# Editing a minibinder against a Deinococcus DUF179 domain-containing protein

The target was a DUF179 domain-containing protein from Deinococcus.

Target sequence: MELTFLVANPYLQGDYFQESVILVLEHDEKGALGLIVNQESTARIADVVEGGTSNDPVLLGGPVDQKFGWCIYRYPTGMEGEIKLGGTTCVSTSYLILQHLMQSVGSEYHLIMGYSGWGTGQLEKECQEGTWLWVHMDDSLIFDTPVEERWSKAIASLGIVPAQIMPGGAKA

Starting binder: SNREQFYLYQTLWPIDIILQNPSLADDYLFDEEEIDRMLEALAKRYGKDSKEYKEYKKILKKQAIN

A model of the two together, with the target as the first chain:
């Protein structure tokens, strides 16, 4: 089962979202909700969560509500507040789920602070303007791929079609 | 909706931390508009007459920025 990502067009320069990979959590008539999955903060999970032992970085999911956390993880826990995204991949804003994941041997998860949002029609307009490319990949992109390789791997998954992803290329 | 579930559990995030670790309460201060939105989410989930709502309201009111 595949997840849906928005991937910043290589042409996008000088923007907050330059070279970003965004996991799409919802996209409907009211707008869209997503988490940047390849932007690290300087904080480590062990440093910001009581009882945490992971030296993995805390990720920055976007500019909105950065004091609230999101967990993206493999394998459903069955706990309240869990949302299934596809395959075995889940997301939650529950602190109790985060604690469970930290205490579970072999759990695979990310702690992400803040999120990205689009209002009514905004994502569609940005896609039409060429800002975002739609990518469908399994969760290996976020669990088995180093953060610095995620954008290039997602771009590579589309194949090489320069006219479709480079502004002014084939059209110019 | 998923947005409502996300927002409810985001509201519970500081509450759960404070209940487990009262010494961390000063890390979770909110303005009045934030508190009102959080209380609305809790009222929807638990009802204003519930034990849960009354307990969580007390916790959140202590976290208000005056």
């Amino acid at each position: 089962m595949e997840l849906t990502f928005l991937v910043a067009n290589p042409y996008l320069q000088g923007d907050y979202f330059q070279e970003s990979v965004i996991l799409v959590l919802e996209h409907d008539e009211k707008g869209a909700l997503g988490l940047i999955v390849n932007q690290e903060s300087t904080a480590r999970i062990a440093d910001v969560v009581e009882g945490g032992t992971s030296n993995d970085p805390v990720l920055l999911g976007g500019p909105v509500d950065q004091k609230f956390g999101w967990c993206i993880y493999r394998y459903p826990t069955g706990m309240e507040g869990e949302i299934k995204l596809g395959g075995t991949t889940c997301v939650s804003t529950s602190y109790l789920i985060l604690q469970h994941l930290m205490q579970s041997v072999g759990s695979e998860y990310h702690l992400i602070m803040g999120y990205s949002g689009w209002g009514t029609g905004q994502l569609e307009k940005e896609c039409q303007e060429g800002t975002w490319l739609w990518v469908h990949m399994d969760d290996s992109l976020i669990f088995d791929t180093p953060v610095e390789e995620r954008w290039s791997k997602a771009i590579a998954s589309l194949g090489i079609v320069p006219a479709q992803i480079m502004p002014g290329g084939a059209k110019a | 909706s998923n947005r409502e579930q996300f927002y409810l559990y985001q509201t519970l995030w500081p509450i759960d931390i404070i209940l487990q670790n009262p010494s961390l309460a000063d890390d979770y201060l909110f303005d009045e508009e934030e508190i009102d939105r959080m209380l609305e989410a809790l009222a929807k989930r638990y009802g204003k007459d519930s034990k849960e709502y009354k307990e969580y309201k007390k916790i959140l009111k202590k976290q208000a920025i005056n």

All structures and binding outcomes here were computed, and none came from an assay.

## Gln10→Val/Leu24→Phe/Glu34→Gln

With Gln10→Val/Leu24→Phe/Glu34→Gln in the binder, predicted binding was greatly diminished. In the parent sequence, meaning the best design so far, Gln10 lay against the target's Phe68 and Thr93, Leu24 grazed its Glu50, and Glu34 formed a salt bridge with its Lys67. The variant could not be placed reliably on the target, so there were no new contacts to interpret, and the starting design was retained.

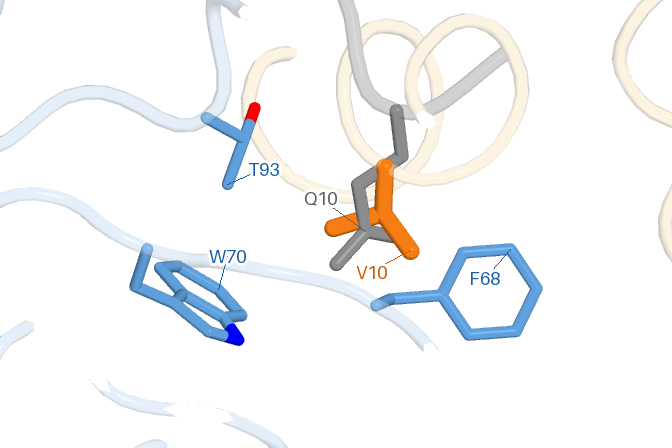
Gln10→Val beside target Phe68, Trp70 and Thr93, with the old side chain gray, the new one orange and target residues blue. The close-ups each come from a single predicted structure, whose polar contacts are dashed; the text counts only contacts that most of the models share.

## Asn2→Ile/Glu34→Gly/Arg45→Glu

Variant Asn2→Ile/Glu34→Gly/Arg45→Glu was predicted to be strongly affinity-lowering and was dropped. Asn2 had contacted target Glu26 and Ile83, while Glu34 and Arg45, in the binder's third helix, paired with target Lys67 and Glu80. No trustworthy complex emerged. Glutamate at position 45 may have repelled target Glu80, and glycine may have loosened the helix as well as removing a charge.

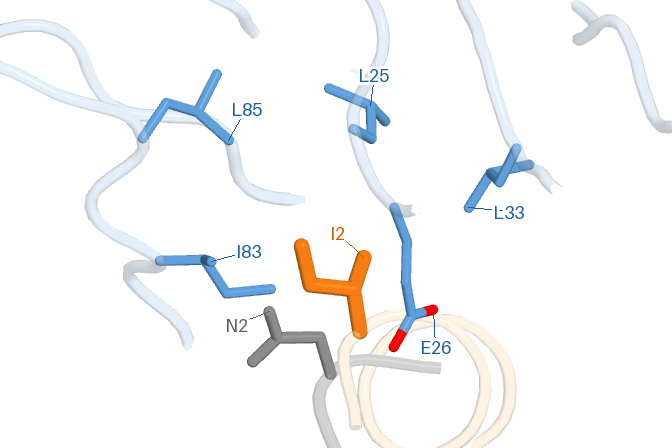
Asn2→Ile near target Glu26, Leu33 and Ile83.

## Pro14→Val/Ile17→Val/Asp27→Glu

For Pro14→Val/Ile17→Val/Asp27→Glu, the computed verdict was a gain. Val14 rested on target Phe68 and Val17 on target Tyr95, just as their predecessors had. Glu27 brushed target Lys67, where the shorter aspartate had no lasting contact.

Since the contacts hardly changed, one possible explanation lay in the binder's fold. Proline lacks the backbone NH needed for helical hydrogen bonding, so replacing it may have steadied the first helix, which supplied most of the interface. No edit was tested alone, and all three entered the parent sequence.

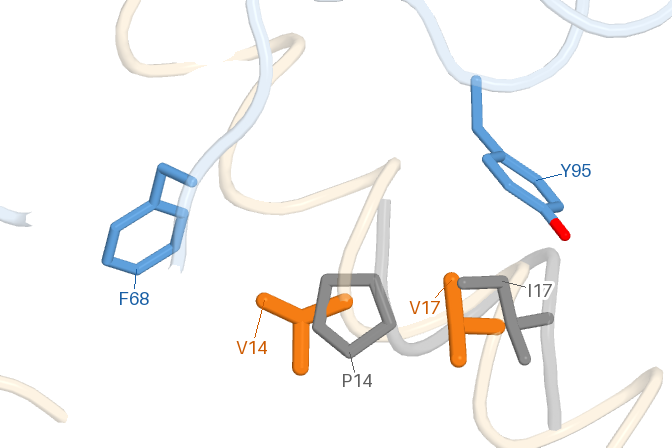
Pro14→Val and Ile17→Val with target Phe68 and Tyr95.

## Phe6→Thr/Glu27→Gly/Arg45→Ala

Phe6→Thr/Glu27→Gly/Arg45→Ala was expected to make the binder far less potent than the parent sequence. Phe6 had nestled among the target's strand residues Leu33, Trp70, Ile83 and Val91, and against its loop residue Thr93. Threonine was probably too small and polar for that greasy patch. The edits also removed the charges facing target Lys67 and Glu80, however, and the discarded variant had no dependable pose to help apportion blame.

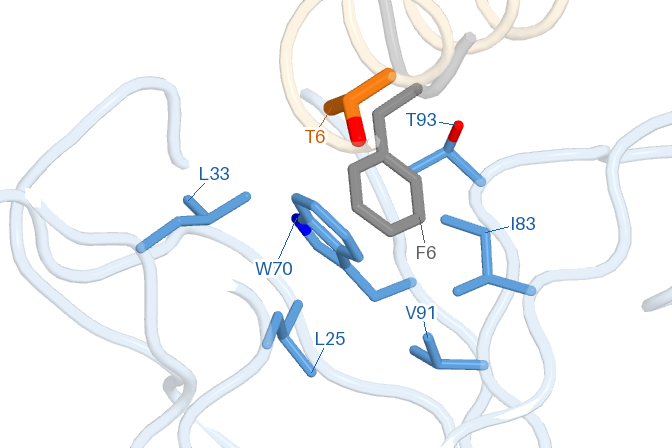
Phe6→Thr among target Leu33, Trp70, Ile83, Val91 and Thr93.

## Arg3→Gln/Gln5→Lys/Arg45→Ala

The thing to know about Arg3→Gln/Gln5→Lys/Arg45→Ala is that it greatly weakened the modelled interaction. Arg3 had leaned on target Glu26 and Leu33 and hydrogen-bonded to the backbone of target Ala32, whereas Gln3 made only a backbone hydrogen bond with that Glu26. Ala45 lost the salt bridge to target Glu80. Lys5 sat more firmly on target Gly81 and Ile83 than glutamine had, but this apparently did not compensate, and the parent sequence stood.

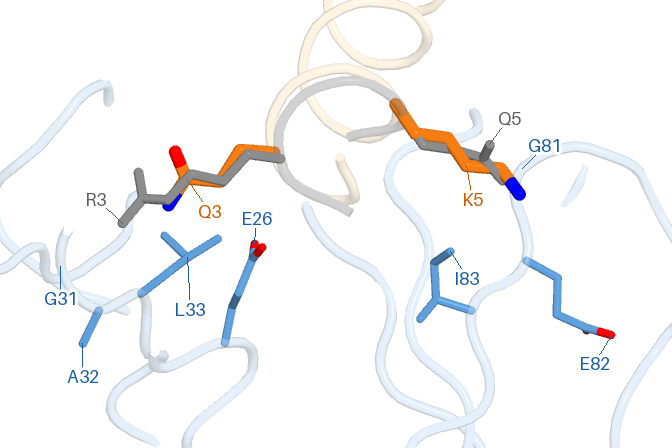
Arg3→Gln and Gln5→Lys with target Glu26, Ala32, Leu33, Gly81 and Ile83.

## Leu24→Lys/Leu29→Pro/Arg45→Lys

With Leu24→Lys/Leu29→Pro/Arg45→Lys, predicted binding was enhanced. Lys24, in the second helix, lightly touched target Val48 and Glu50, where leucine had made no steady contact. Pro29 kept a backbone hydrogen bond to target Lys67, and Lys45 preserved the salt bridge with target Glu80.

Lys24 may have added a weak attraction to the nearby glutamate, while proline, here in a loop, may have stiffened a useful backbone shape. Their contributions could not be separated, and all three edits were carried into the parent sequence.

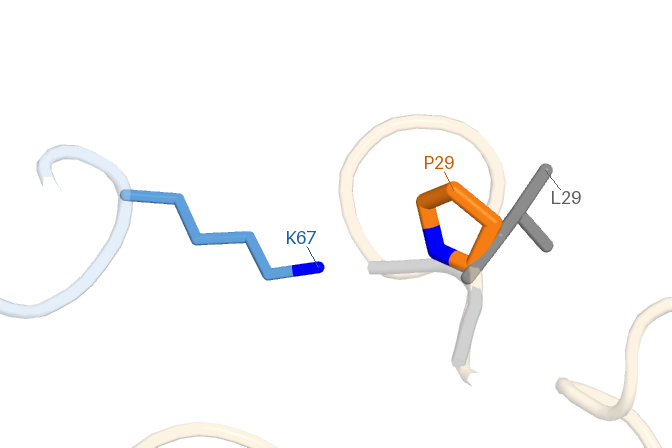
Leu29→Pro beside target Lys67.

## Tyr9→Asn/Val17→Ile/Glu27→Asp

Variant Tyr9→Asn/Val17→Ile/Glu27→Asp was computed to be sharply affinity-lowering and was not kept. Tyr9 had hydrogen-bonded to target Glu80 and spanned two target loops, covering Glu80, Gly81, Thr93 and Ser94. Asn9 reached only Thr93. The binder's Lys45 also lost its salt bridge, suggesting that tyrosine helped position their shared partner, Glu80. Ile17 still met target Tyr95, while Asp27 fell short of target Lys67.

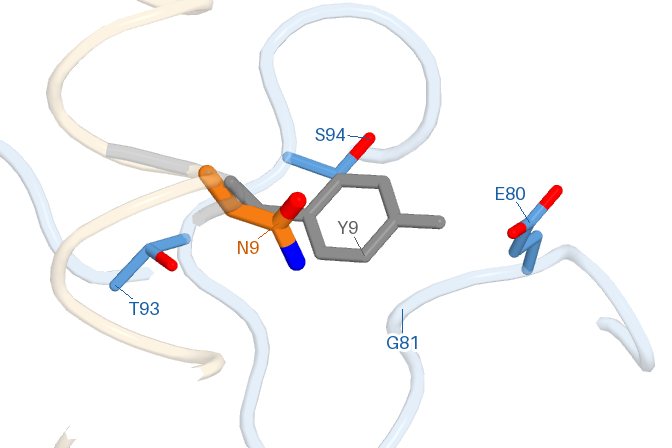
Tyr9→Asn with target Glu80, Gly81, Thr93 and Ser94.

## Asp16→Asn/Lys24→Leu/Lys45→Tyr

The predicted verdict on Asp16→Asn/Lys24→Leu/Lys45→Tyr was a large loss. Asp16 had rested against Tyr95 and Leu96 on a target helix, but Asn16 held only Tyr95. Neither Leu24 nor Tyr45 made a lasting contact. Removing both lysines plausibly cost attraction to target Glu50 and Glu80, and a new contact between binder Trp13 and target Cys71 did not rescue the variant.

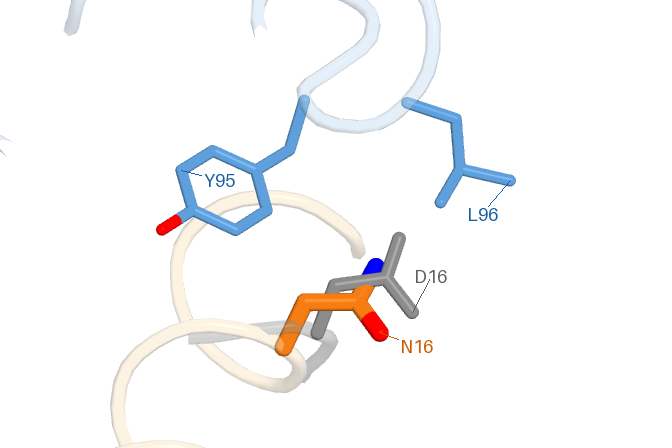
Asp16→Asn beside target Tyr95 and Leu96.

## Val17→Ile/Lys24→Leu/Glu27→Asp

Val17→Ile/Lys24→Leu/Glu27→Asp was predicted to leave the binder much less potent than the parent sequence. All three edits restored starting residues. Ile17 stayed on target Tyr95, but the glancing contacts of positions 24 and 27 vanished. Elsewhere, binder Arg3 lost its packing against target Glu26, as did binder Asp16 against target Leu96.

These modest changes did not fully explain so large a drop. Still, the result suggested that at least one of Val17, Lys24 and Glu27 mattered, and all three stayed.

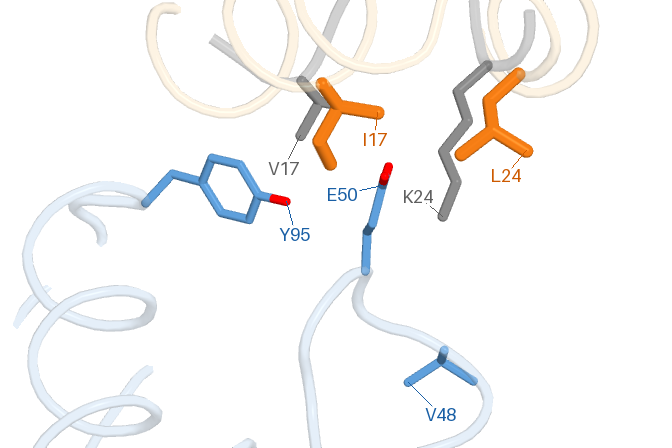
Val17→Ile and Lys24→Leu with target Val48, Glu50 and Tyr95.

## Gln10→Val/Trp13→Gln/Lys45→Tyr

The main point about Gln10→Val/Trp13→Gln/Lys45→Tyr is that it severely weakened the predicted interaction. Trp13 had spread its broad ring system over target Gly69, Thr93, Ser94, Tyr95 and Leu98, a surface glutamine was unlikely to cover. Tyr45 could not form a salt bridge either, and valine replaced the glutamine lying on target Phe68 and Thr93. The rejected variant had no convincing pose, leaving the cause uncertain.

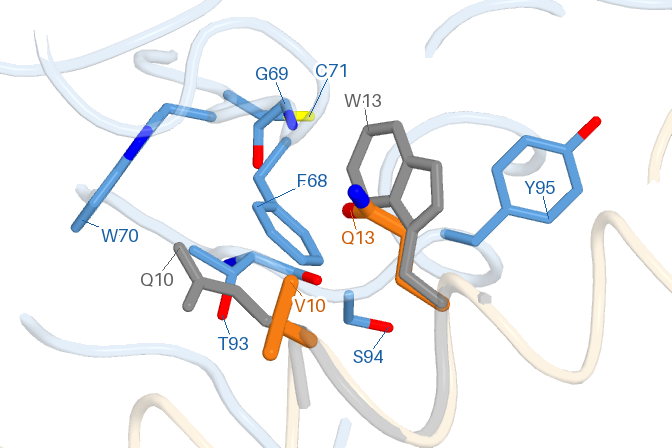
Trp13→Gln and Gln10→Val, laid onto the earlier design's pose, near target Phe68, Gly69, Thr93 and Tyr95.

## Asp16→Tyr/Val17→Leu/Lys24→Ser

With Asp16→Tyr/Val17→Leu/Lys24→Ser, computed binding was diminished, so the parent sequence remained. Tyr16 kept the contacts with target Tyr95 and Leu96, and Leu17 stayed on that same tyrosine. Ser24 lost the light touch on target Val48 and Glu50, while binder Gln20 switched its hydrogen bond from target Gln99 to Tyr95. The extra bulk at positions 16 and 17 found no new partners.

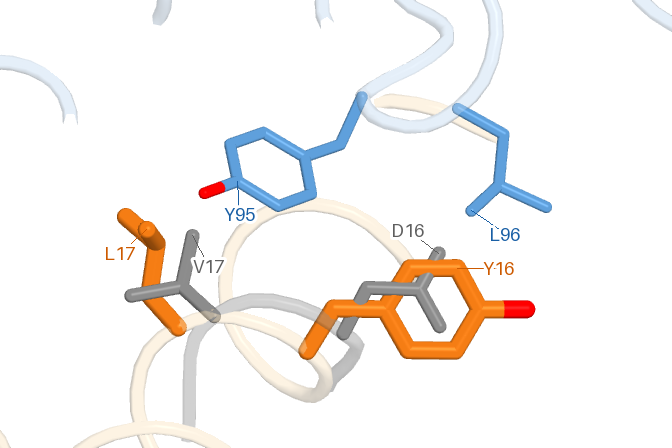
Asp16→Tyr and Val17→Leu against target Tyr95 and Leu96.

## Trp13→Tyr/Phe30→Leu/Lys45→Glu

Variant Trp13→Tyr/Phe30→Leu/Lys45→Glu was modelled as heavily affinity-lowering and was set aside. No reliable binding arrangement was found. Tyrosine offered less ring surface than Trp13, and leucine removed the loop aromatic that had lain on target Lys67 and Phe68. Glu45 also reversed the charge facing target Glu80, so the variant could not show whether tyrosine alone was tolerable at position 13.

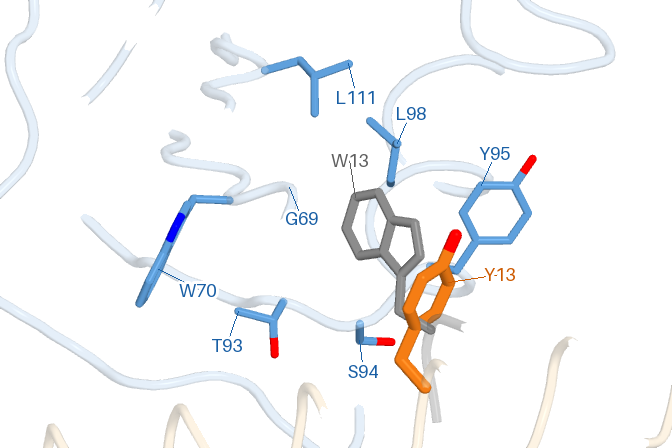
Trp13→Tyr among target Gly69, Thr93, Ser94, Tyr95 and Leu98.

## Tyr9→His/Asp16→Ile/Val17→Trp

For Tyr9→His/Asp16→Ile/Val17→Trp, the verdict was a large predicted loss. His9 touched target Glu80 and Thr93 but lacked tyrosine's hydrogen bond, and Ile16 lost target Leu96. As in the Asn9 variant, binder Lys45 gave up its salt bridge, again suggesting that Tyr9 supported it.

Trp17 stayed on target Tyr95 and added a hydrogen bond to the backbone of target Val48. Binder Lys24 and Glu34 also gained polar contacts with target Asp47 and Lys67, yet these additions were not enough to displace the parent sequence.

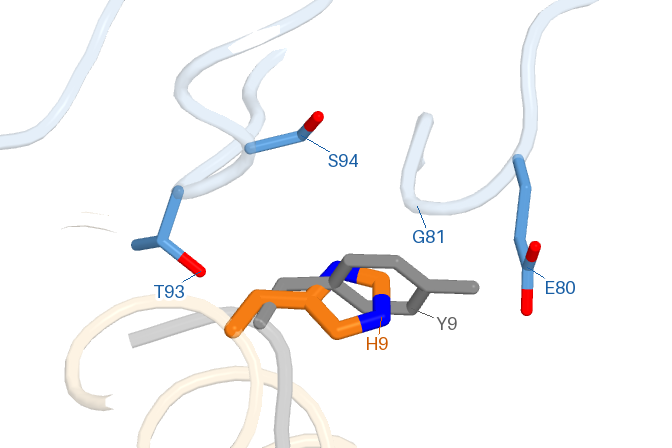
Tyr9→His with target Glu80, Gly81, Thr93 and Ser94.

## Phe6→Ser/Gln10→Trp/Phe30→Trp

Phe6→Ser/Gln10→Trp/Phe30→Trp was expected to render the binder far less potent and was not adopted. Its placement on the target was uncertain. Serine, like threonine earlier, probably left the hydrophobic patch around target Trp70 and Ile83 uncovered. Gln10 and Phe30 had both leaned on target Phe68, so two tryptophans there may also have caused crowding.

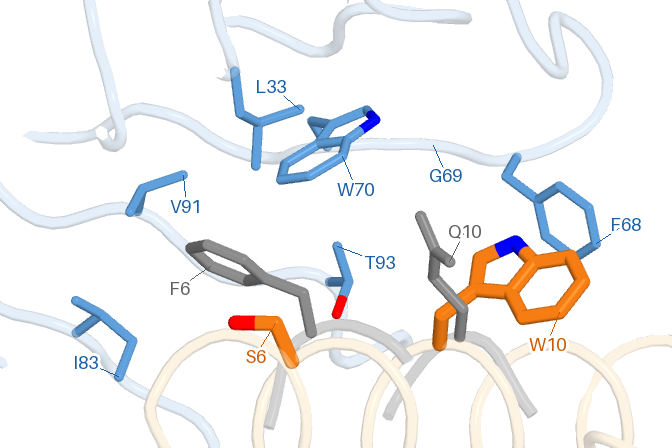
Phe6→Ser and Gln10→Trp, overlaid on the earlier design's pose, with target Phe68, Trp70, Ile83 and Thr93.

## Val17→Ala/Lys24→Asn/Phe30→Met

What matters about Val17→Ala/Lys24→Asn/Phe30→Met is that it greatly weakened the computed interaction. Met30 retained target Phe68 but lost Lys67, perhaps because a flexible chain supported that lysine less well than a flat ring. Ala17 still met target Tyr95, and Asn24 skimmed target Glu50 and Tyr95. Binder Tyr9 and Gln10 stopped packing against target Thr93, although Gln10 gained a backbone hydrogen bond there and binder Glu34 paired with target Lys67. The edits were dropped.

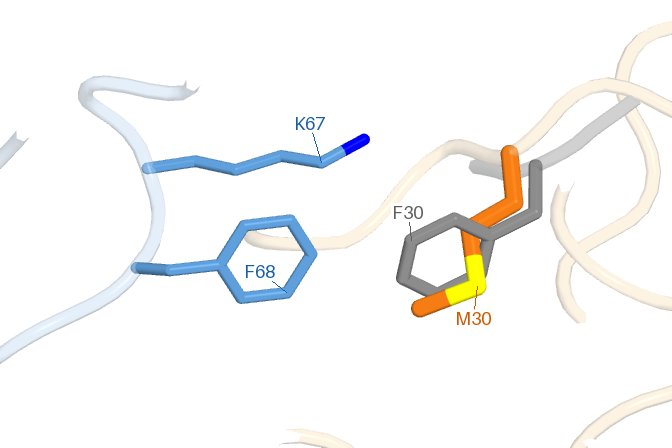
Phe30→Met beside target Lys67 and Phe68.

## Trp13→Ile/Asp16→Phe/Tyr28→Arg

With Trp13→Ile/Asp16→Phe/Tyr28→Arg, predicted binding was sharply diminished, and the parent sequence was kept. No credible complex was obtained. Isoleucine was hydrophobic but probably too compact to replace the tryptophan. Phe16 added bulk beside target Tyr95 and Leu96, and Arg28 put a like charge where tyrosine had brushed target Lys67, so any of the edits could have contributed.

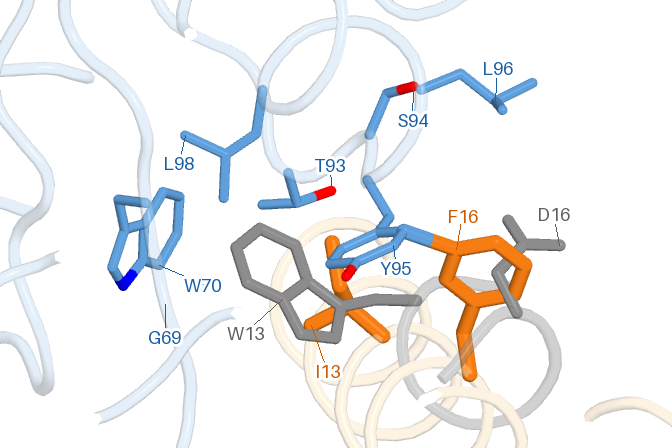
Trp13→Ile and Asp16→Phe with target Gly69, Thr93, Tyr95, Leu96 and Leu98.

## The final design and what the predictions favor

The best design combined Pro14→Val/Ile17→Val/Asp27→Glu with Leu24→Lys/Leu29→Pro/Arg45→Lys. It was predicted to bind far better than the start, with a confidently modelled interface.

Final binder: SNREQFYLYQTLWVIDVILQNPSKADEYPFDEEEIDRMLEALAKKYGKDSKEYKEYKKILKKQAIN

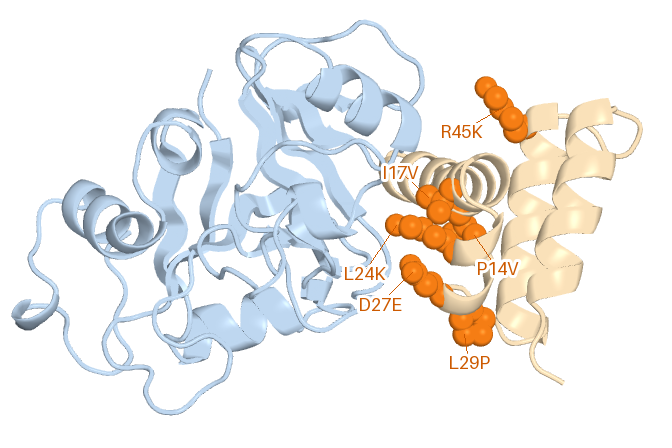
The final complex, with the target pale blue, the binder pale orange and side chains that differ from the start as orange spheres.

The predictions favored a first helix with three aromatic anchors: Phe6 on the target's hydrophobic strand patch, Tyr9 across its Glu80 and Thr93 loops, and Trp13 between its Gly69 and Tyr95. Every variant that shrank one fared far worse, though always alongside other edits. Binder Gln10, Val14, Phe30 and Met38 gathered around target Phe68, while Asp16 and Val17 covered target Tyr95. Binder Arg3 and Gln20 added polar links to target Glu26 and Gln99.

Beyond that helix, the predictions favored a positive side chain at binder position 45 facing target Glu80 and, more tentatively, Lys24 near target Glu50, with Glu27 and the loop's Pro29 near target Lys67. They argued against smaller anchors, replacing the Phe30 ring, neutralizing or reversing those complementary charges, and possibly proline within the binding helix.